# Side-chain changes in a minibinder against an Arm DNA-binding domain protein

The target is an Arm DNA-binding domain-containing protein from Enterobacterales.

Target sequence: MGKEEQDQRLPRGVTIRRHKSGQTIQITFTYRGILCRESLSRLDVNNKTLNYASRLLGEIQNKIALGTFA

Starting design: NRLEFELQSLADQIKDDARTVTTRRAFENAMEEIMGKIMRLRSELRAYKRSSDDEDMIAKMEAMLIDLYRLAASFEANFAARMAANGGGGANQ

The two are predicted to dock like this:
Amino acid sequence: MGKEEQDQRLPRGVTIRRHKSGQTIQITFTYRGILCRESLSRLDVNNKTLNYASRLLGEIQNKIALGTFA
Amino acid sequence: NRLEFELQSLADQIKDDARTVTTRRAFENAMEEIMGKIMRLRSELRAYKRSSDDEDMIAKMEAMLIDLYRLAASFEANFAARMAANGGGGANQ
């Protein structure tokens, strides 16, 4: 549970992880029963990179949904 | 870097499977193998992050891992679409 804060502007599944050396964007989704929580450490945290993370997460979740249609 | 090589090799494997897998059984076998490898590589990356200060390599491999999820989900979506298109005429079955 140890998250510091949840920015109301952030899309669901996109969070900012704070650590000693700075901040990283993290995306969270479930795929084939696996909780996937992954960092985008190469990106500075700003509106452009948060939008990119949101689009990437949306793309992944959309493909997951399309794959589960029988 | 061996971990980086394995991440790239799995990406290539997923792309190859997407071109060659045509049956549901083959797809499920391939996906089980792919997901097992993703989980192992994720665990190895976590260990690498605990023992290395190479931030550029860590960030690169994190991006590669996310791309593996994207590639796997894309493979599944494309397979489902192909099966629907090929099976559309077989609705009687």

The structures and outcomes described here all come from computation, and none has been measured at the bench.

The 93-residue binder meets the target with its second and third helices. From helix 2, E28 forms a salt bridge with target R32, while M31, M35 and M39 cover target Y31, R32 and I34. Binder R42 hydrogen bonds to the backbone of target L35.

Helix 3 crosses both the target's strands and its helix. Binder I66 sits among target I27, E38, L40 and L56, Y69 lies on the strands, and A73 nestles against target Y31, K63 and I64. Further along, binder E76 reaches target Y31 and R32. This design is the first reference, the running best against which changes are judged.

## 1. E28I and Y69K

With E28I and Y69K, computed binding goes down sharply. In the reference, E28 pairs with target R32, and Y69 covers target F29, C36 and E38 while hydrogen bonding to E38. The variant cannot be placed reliably, but losing both a charge pair and an aromatic ring is a plausible cause.

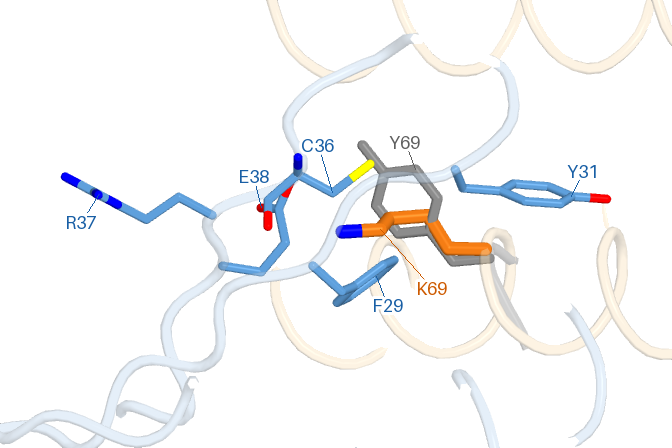
Y69K overlaid on the earlier pose near target F29, Y31, C36 and E38, with the old side chain gray, the new one orange and target residues blue. Here and below, any dashes link polar atoms that lie close in one sampled model; some don't hold up in repeat predictions, and the text doesn't count them.

## 2. N1S and R70M

N1S with R70M is computed to be favorable, and this design becomes the reference. Position 1 makes no lasting contact before or after. On helix 3, M70 rests against target E59 and I60 as the arginine did, without the salt bridge to E59. A nonpolar chain may suit I60 better, though the contacts show no obvious gain, and binder I66 loses touch with target I27.

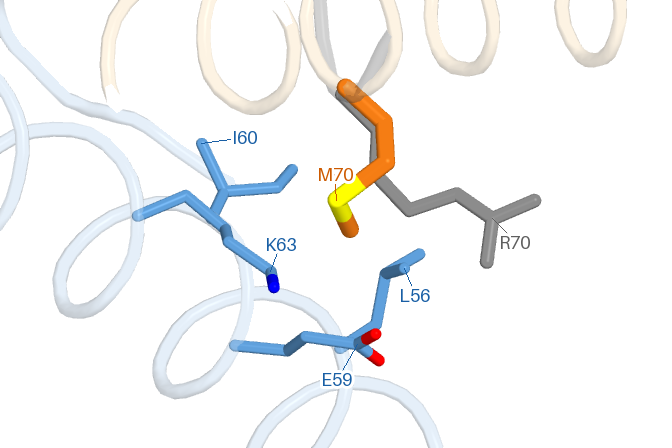
R70M beside target L56, E59, I60 and K63.

## 3. E28Q, M31K, E62A and A73L

Combining E28Q, M31K, E62A and A73L sends computed binding far down. Q28 gives up the salt bridge to target R32, and K31 puts a positive charge beside that same arginine, probably replacing attraction with repulsion. A62 cannot keep the hydrogen bonds to target S41. L73 additionally reaches target I60, but binder R42 and A72 lose their hydrogen bonds, so the cost may be shared.

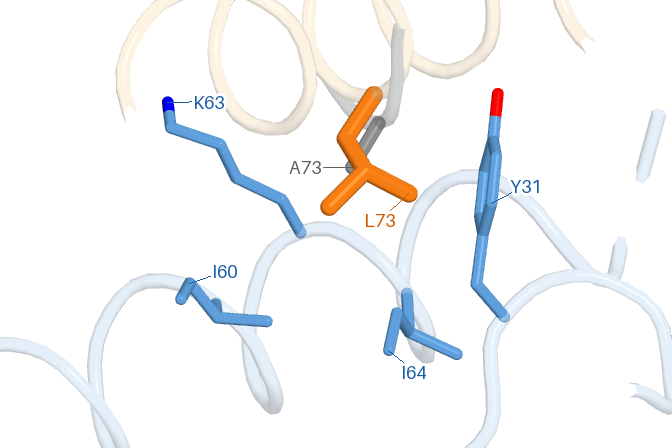
A73L among target Y31, I60, K63 and I64.

## 4. A73G and A77F

A73G and A77F are computed to be strongly unfavorable. Both alanines face the target from helix 3, with A73 against target Y31, K63 and I64, and A77 against target L66. No dependable complex emerges. Glycine removes a methyl group and tends to loosen helices, while phenylalanine may be too large for such a close approach.

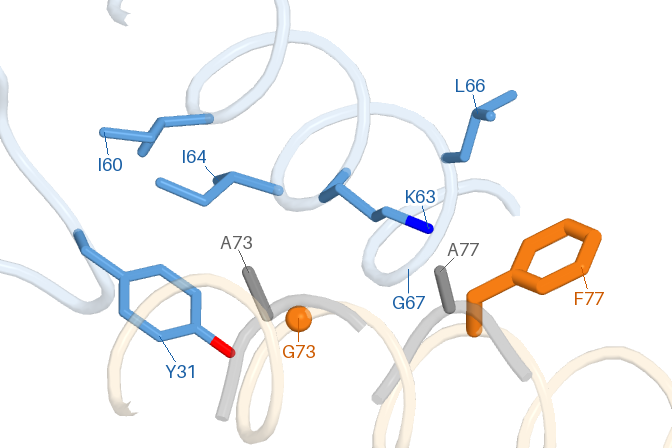
A73G and A77F with target Y31, K63, I64 and L66.

## 5. M35Y, A59T, Y69R and A80S

Computed binding falls steeply for M35Y, A59T, Y69R and A80S together. In the reference, M35 lies over target Y31, R32 and I34, while A59 and A80 touch target S41 and G67, respectively. The new arrangement is uncertain. As in design 1, the Y69 ring is taken off the target's strands, but any of the accompanying changes could contribute.

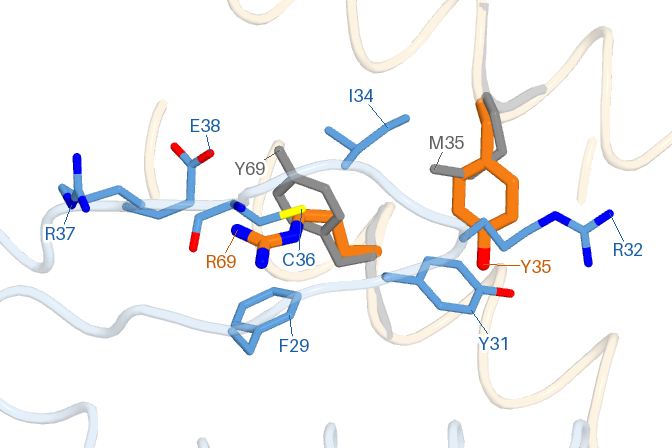
Y69R and M35Y overlaid on the earlier pose, near target F29, Y31, R32, I34 and E38.

## 6. M31Y, R42W, A72F and A73W

The design carrying M31Y, R42W, A72F and A73W is computed to bind much more weakly. It has no well-defined placement, so crowding is only an inference: large rings replace two alanines that sit directly at target Y31. Tryptophan is also unlikely to reproduce the hydrogen bond from binder R42 to the backbone of target L35.

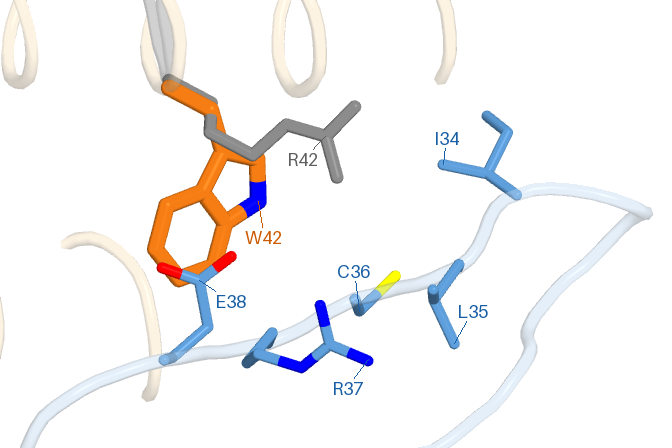
R42W overlaid on the earlier pose, alongside target I34 through E38.

## 7. E62A and A73I

E62A with A73I leaves computed binding about level, and the reference stays. A62 loses the hydrogen bonds to target S41, I73 keeps the alanine's neighbors, and binder S74 gains a hydrogen bond to target K63. Unless opposing effects cancel, E62 is dispensable and position 73 has room for isoleucine. That turns suspicion in design 3 toward the changes around target R32.

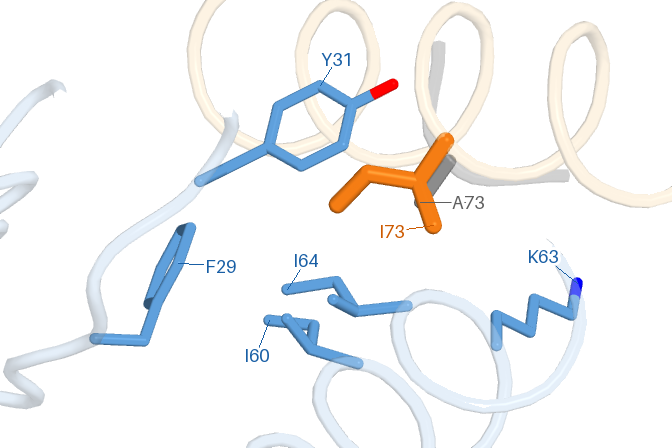
A73I among target F29, Y31, I60, K63 and I64.

## 8. L65D and E76M

L65D and E76M bring a large drop in computed binding. In the reference, E76 hydrogen bonds to target Y31 and pairs with target R32, roles methionine cannot fill. L65 leans on target E38, where an aspartate would put two acids together. Both explanations are tentative, since the variant finds no convincing position.

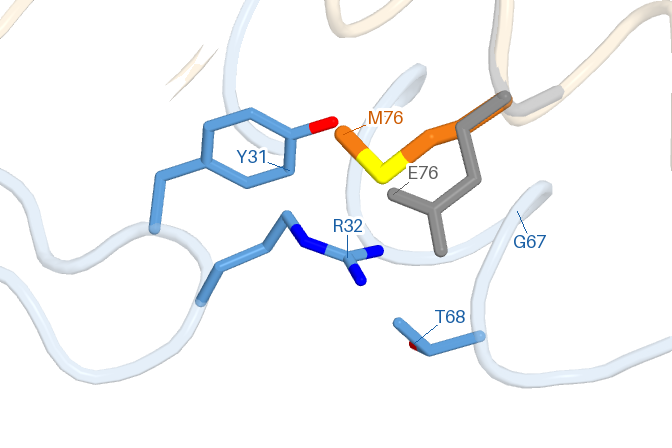
E76M overlaid on the earlier pose, near target Y31, R32, G67 and T68.

## 9. K15E and M70L

K15E and M70L are computed to be roughly neutral and are not carried forward. Position 15, on helix 1, has no stable contact with the target in either form. L70 meets target E59 and I60 just as methionine does, suggesting that either nonpolar chain serves here.

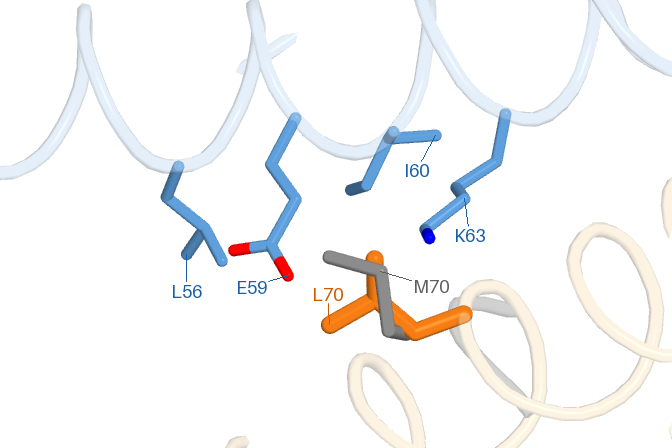
M70L beside target L56, E59, I60 and K63.

## 10. E76A and A80D

With E76A and A80D, computed binding goes down a long way. Alanine removes the carboxylate that engages target Y31 and R32, and aspartate puts a charge where A80 touches target G67. The resulting geometry is unclear, but the parallel with design 8 points toward a need for E76.

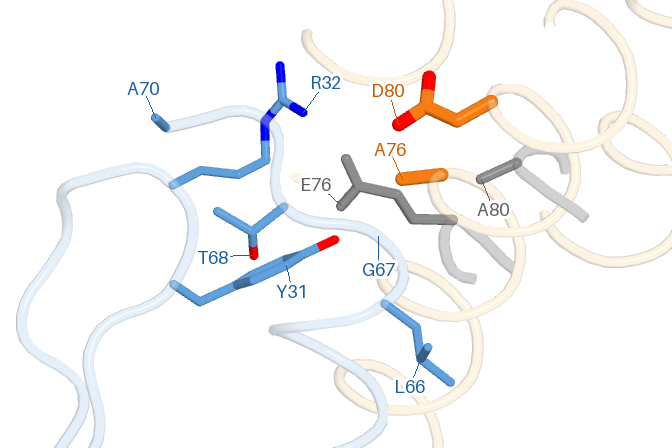
E76A and A80D with target Y31, R32, G67 and A70.

## 11. K49R, L65V, Y69S and E76R

Together, K49R, L65V, Y69S and E76R are computed to be highly unfavorable. K49 only grazes target S39 in the reference, so the likelier causes lie on helix 3. Serine is too small to cover the surface under Y69, and arginine at 76 would face the like charge of target R32. There is no trustworthy complex in which to check this.

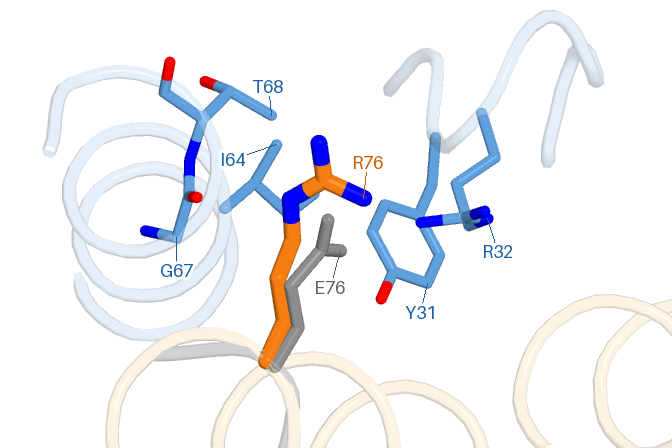
E76R overlaid on the earlier pose, near target Y31, R32, I64 and G67.

## 12. M35L and A72L

Computed binding goes down with M35L and A72L. Binder L35 retains the methionine's contacts with target Y31, R32 and I34. L72 presses against target Y31, but the backbone hydrogen bond that A72 made to it disappears. Binder A73 also loses contact with that tyrosine, and binder R42 loses its hydrogen bond, as though added bulk nudges the helices out of position.

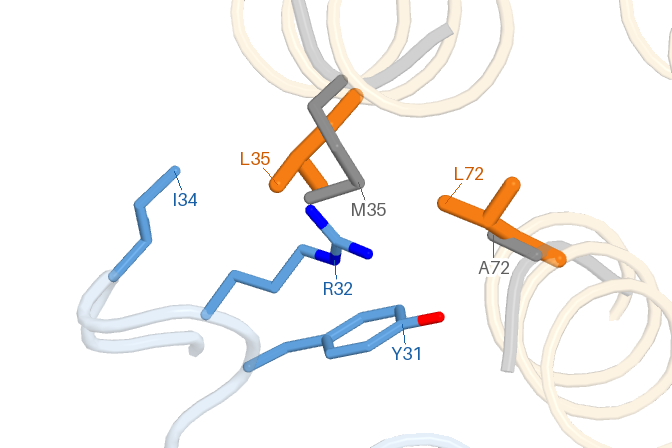
M35L and A72L around target Y31, R32 and I34.

## 13. E55A and A63R

Computed binding goes up with E55A and A63R, and both enter the reference. Neither of these helix 3 positions previously held a steady contact. Now A55 touches target R42, R63 brushes target L40, S41 and L43, and binder A72 settles against target Y31. Extending the interface along the target's loop may account for the gain, though neither change is tested alone.

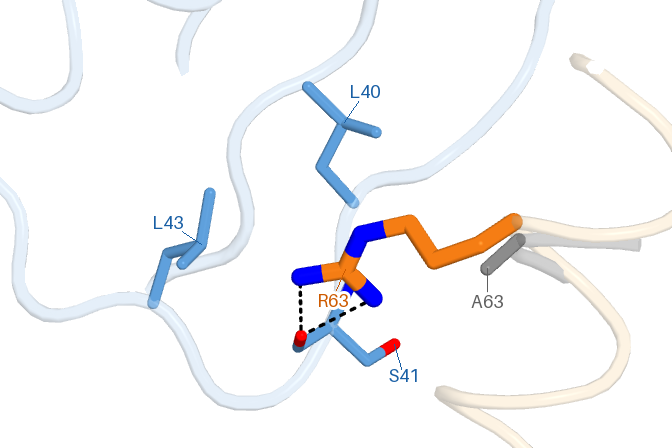
A63R next to target L40, S41 and L43.

## 14. R63Y and Y69H

R63Y paired with Y69H is computed to be very unfavorable. R63 makes only light contact in the reference, whereas Y69 spans target F29, C36 and E38. Histidine is aromatic but smaller and more polar, and may be unable to cover that patch while also hydrogen bonding to E38. The variant's own contacts remain unresolved.

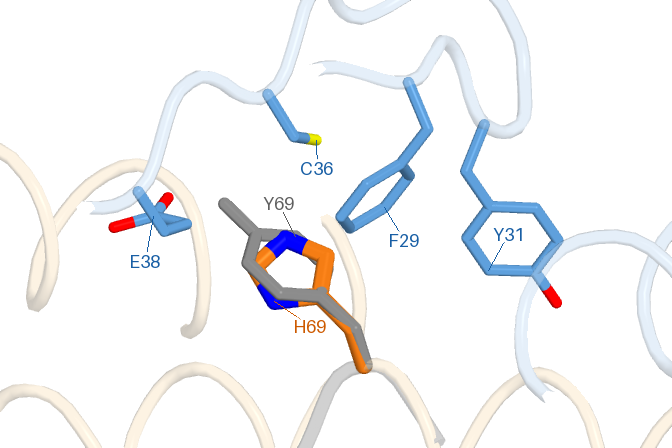
Y69H with target F29, Y31, C36 and E38.

## 15. M39K and Y69R

M39K and Y69R lower computed binding greatly, leaving no clear docking arrangement. In the reference, M39 lies against target I34 and Y69 against the nearby strand surface. Charged chains probably suit these largely nonpolar spots poorly, even though arginine could in principle pair with target E38.

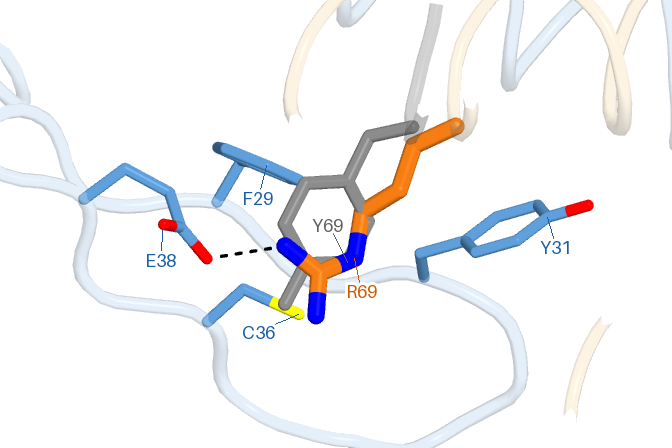
Y69R with target F29, Y31, C36 and E38.

## 16. R42F and K49H

For R42F with K49H, computed binding drops heavily. Binder R42 donates a hydrogen bond to the backbone of target L35, which a phenylalanine side chain cannot do. Because K49 scarcely reaches target S39, losing the arginine is the likelier cause, although no reliable structure confirms it.

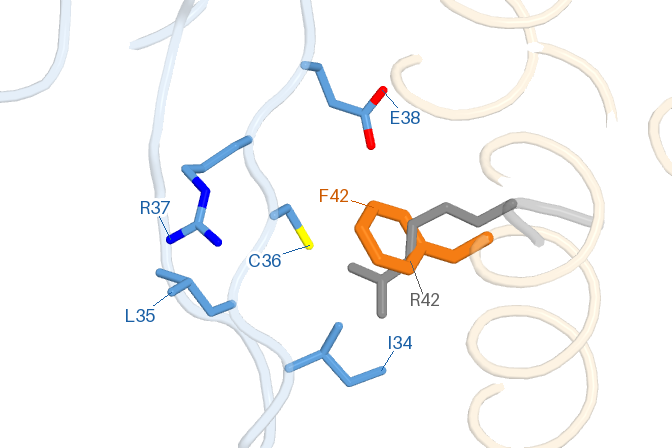
R42F alongside target I34 through E38.

## 17. R50K, D67K, N78D and A80Q

R50K, D67K, N78D and A80Q are computed to be favorable, and all are kept. Only position 80 contacts the target consistently: glutamine preserves the alanine's contact with target G67 and extends to target A70. That added reach may help, but indirect effects of the other changes cannot be excluded.

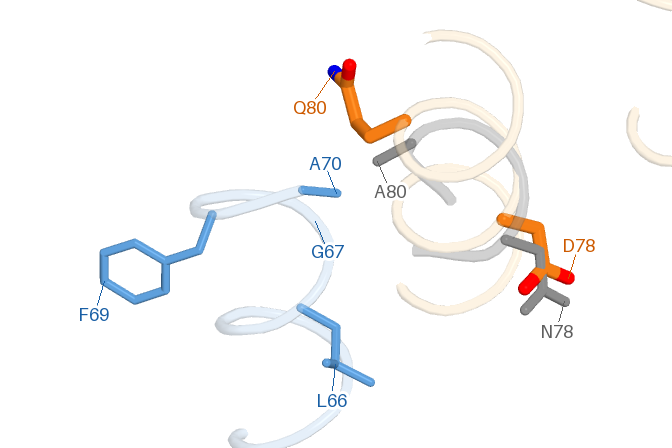
A80Q and N78D with target L66, G67, F69 and A70.

## The final design and what the target favors

Design 17 is the best overall, with computed binding far above the start. It carries N1S, R50K, E55A, A63R, D67K, R70M, N78D and A80Q.

Final sequence: SRLEFELQSLADQIKDDARTVTTRRAFENAMEEIMGKIMRLRSELRAYKKSSDDADMIAKMERMLIKLYMLAASFEADFQARMAANGGGGANQ

Its interface is confidently predicted and retains the original center. Binder R63 now hydrogen bonds to the backbone of target S41, binder D56 pairs with target R42, and binder R42 adds a salt bridge to target E38.

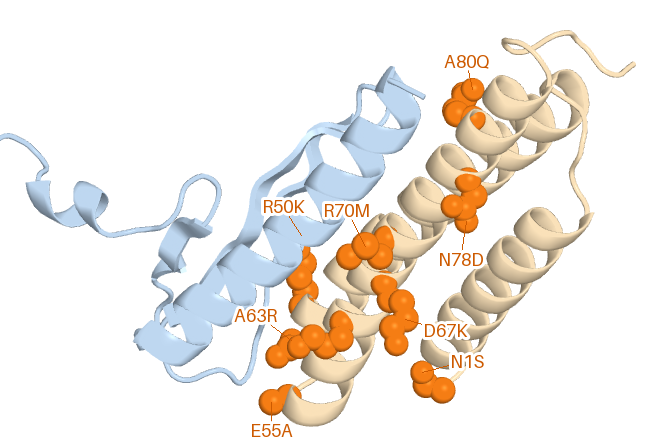
The final complex, with the target pale blue, the binder pale orange and side chains that differ from the start as orange spheres.

Because every design combines changes, preferences at single positions are inferences. The predictions favor keeping tyrosine at binder position 69 over target F29, C36 and E38, and arginine at 42 to engage the strand backbone. Around target Y31, R32 and I34, they favor glutamates at binder positions 28 and 76 and methionines at 31, 35 and 39. Positions 72 and 77 appear best left small, while 73 accepts alanine or isoleucine and 70 suits methionine or leucine.

Predicted gains also accompany new contacts at the edges, from alanine at 55, arginine at 63 and glutamine at 80. The predictions argue against positive charge beside target R32, charged chains on the nonpolar strand surface, and bulky rings in place of the alanines where helix 3 lies close to the target.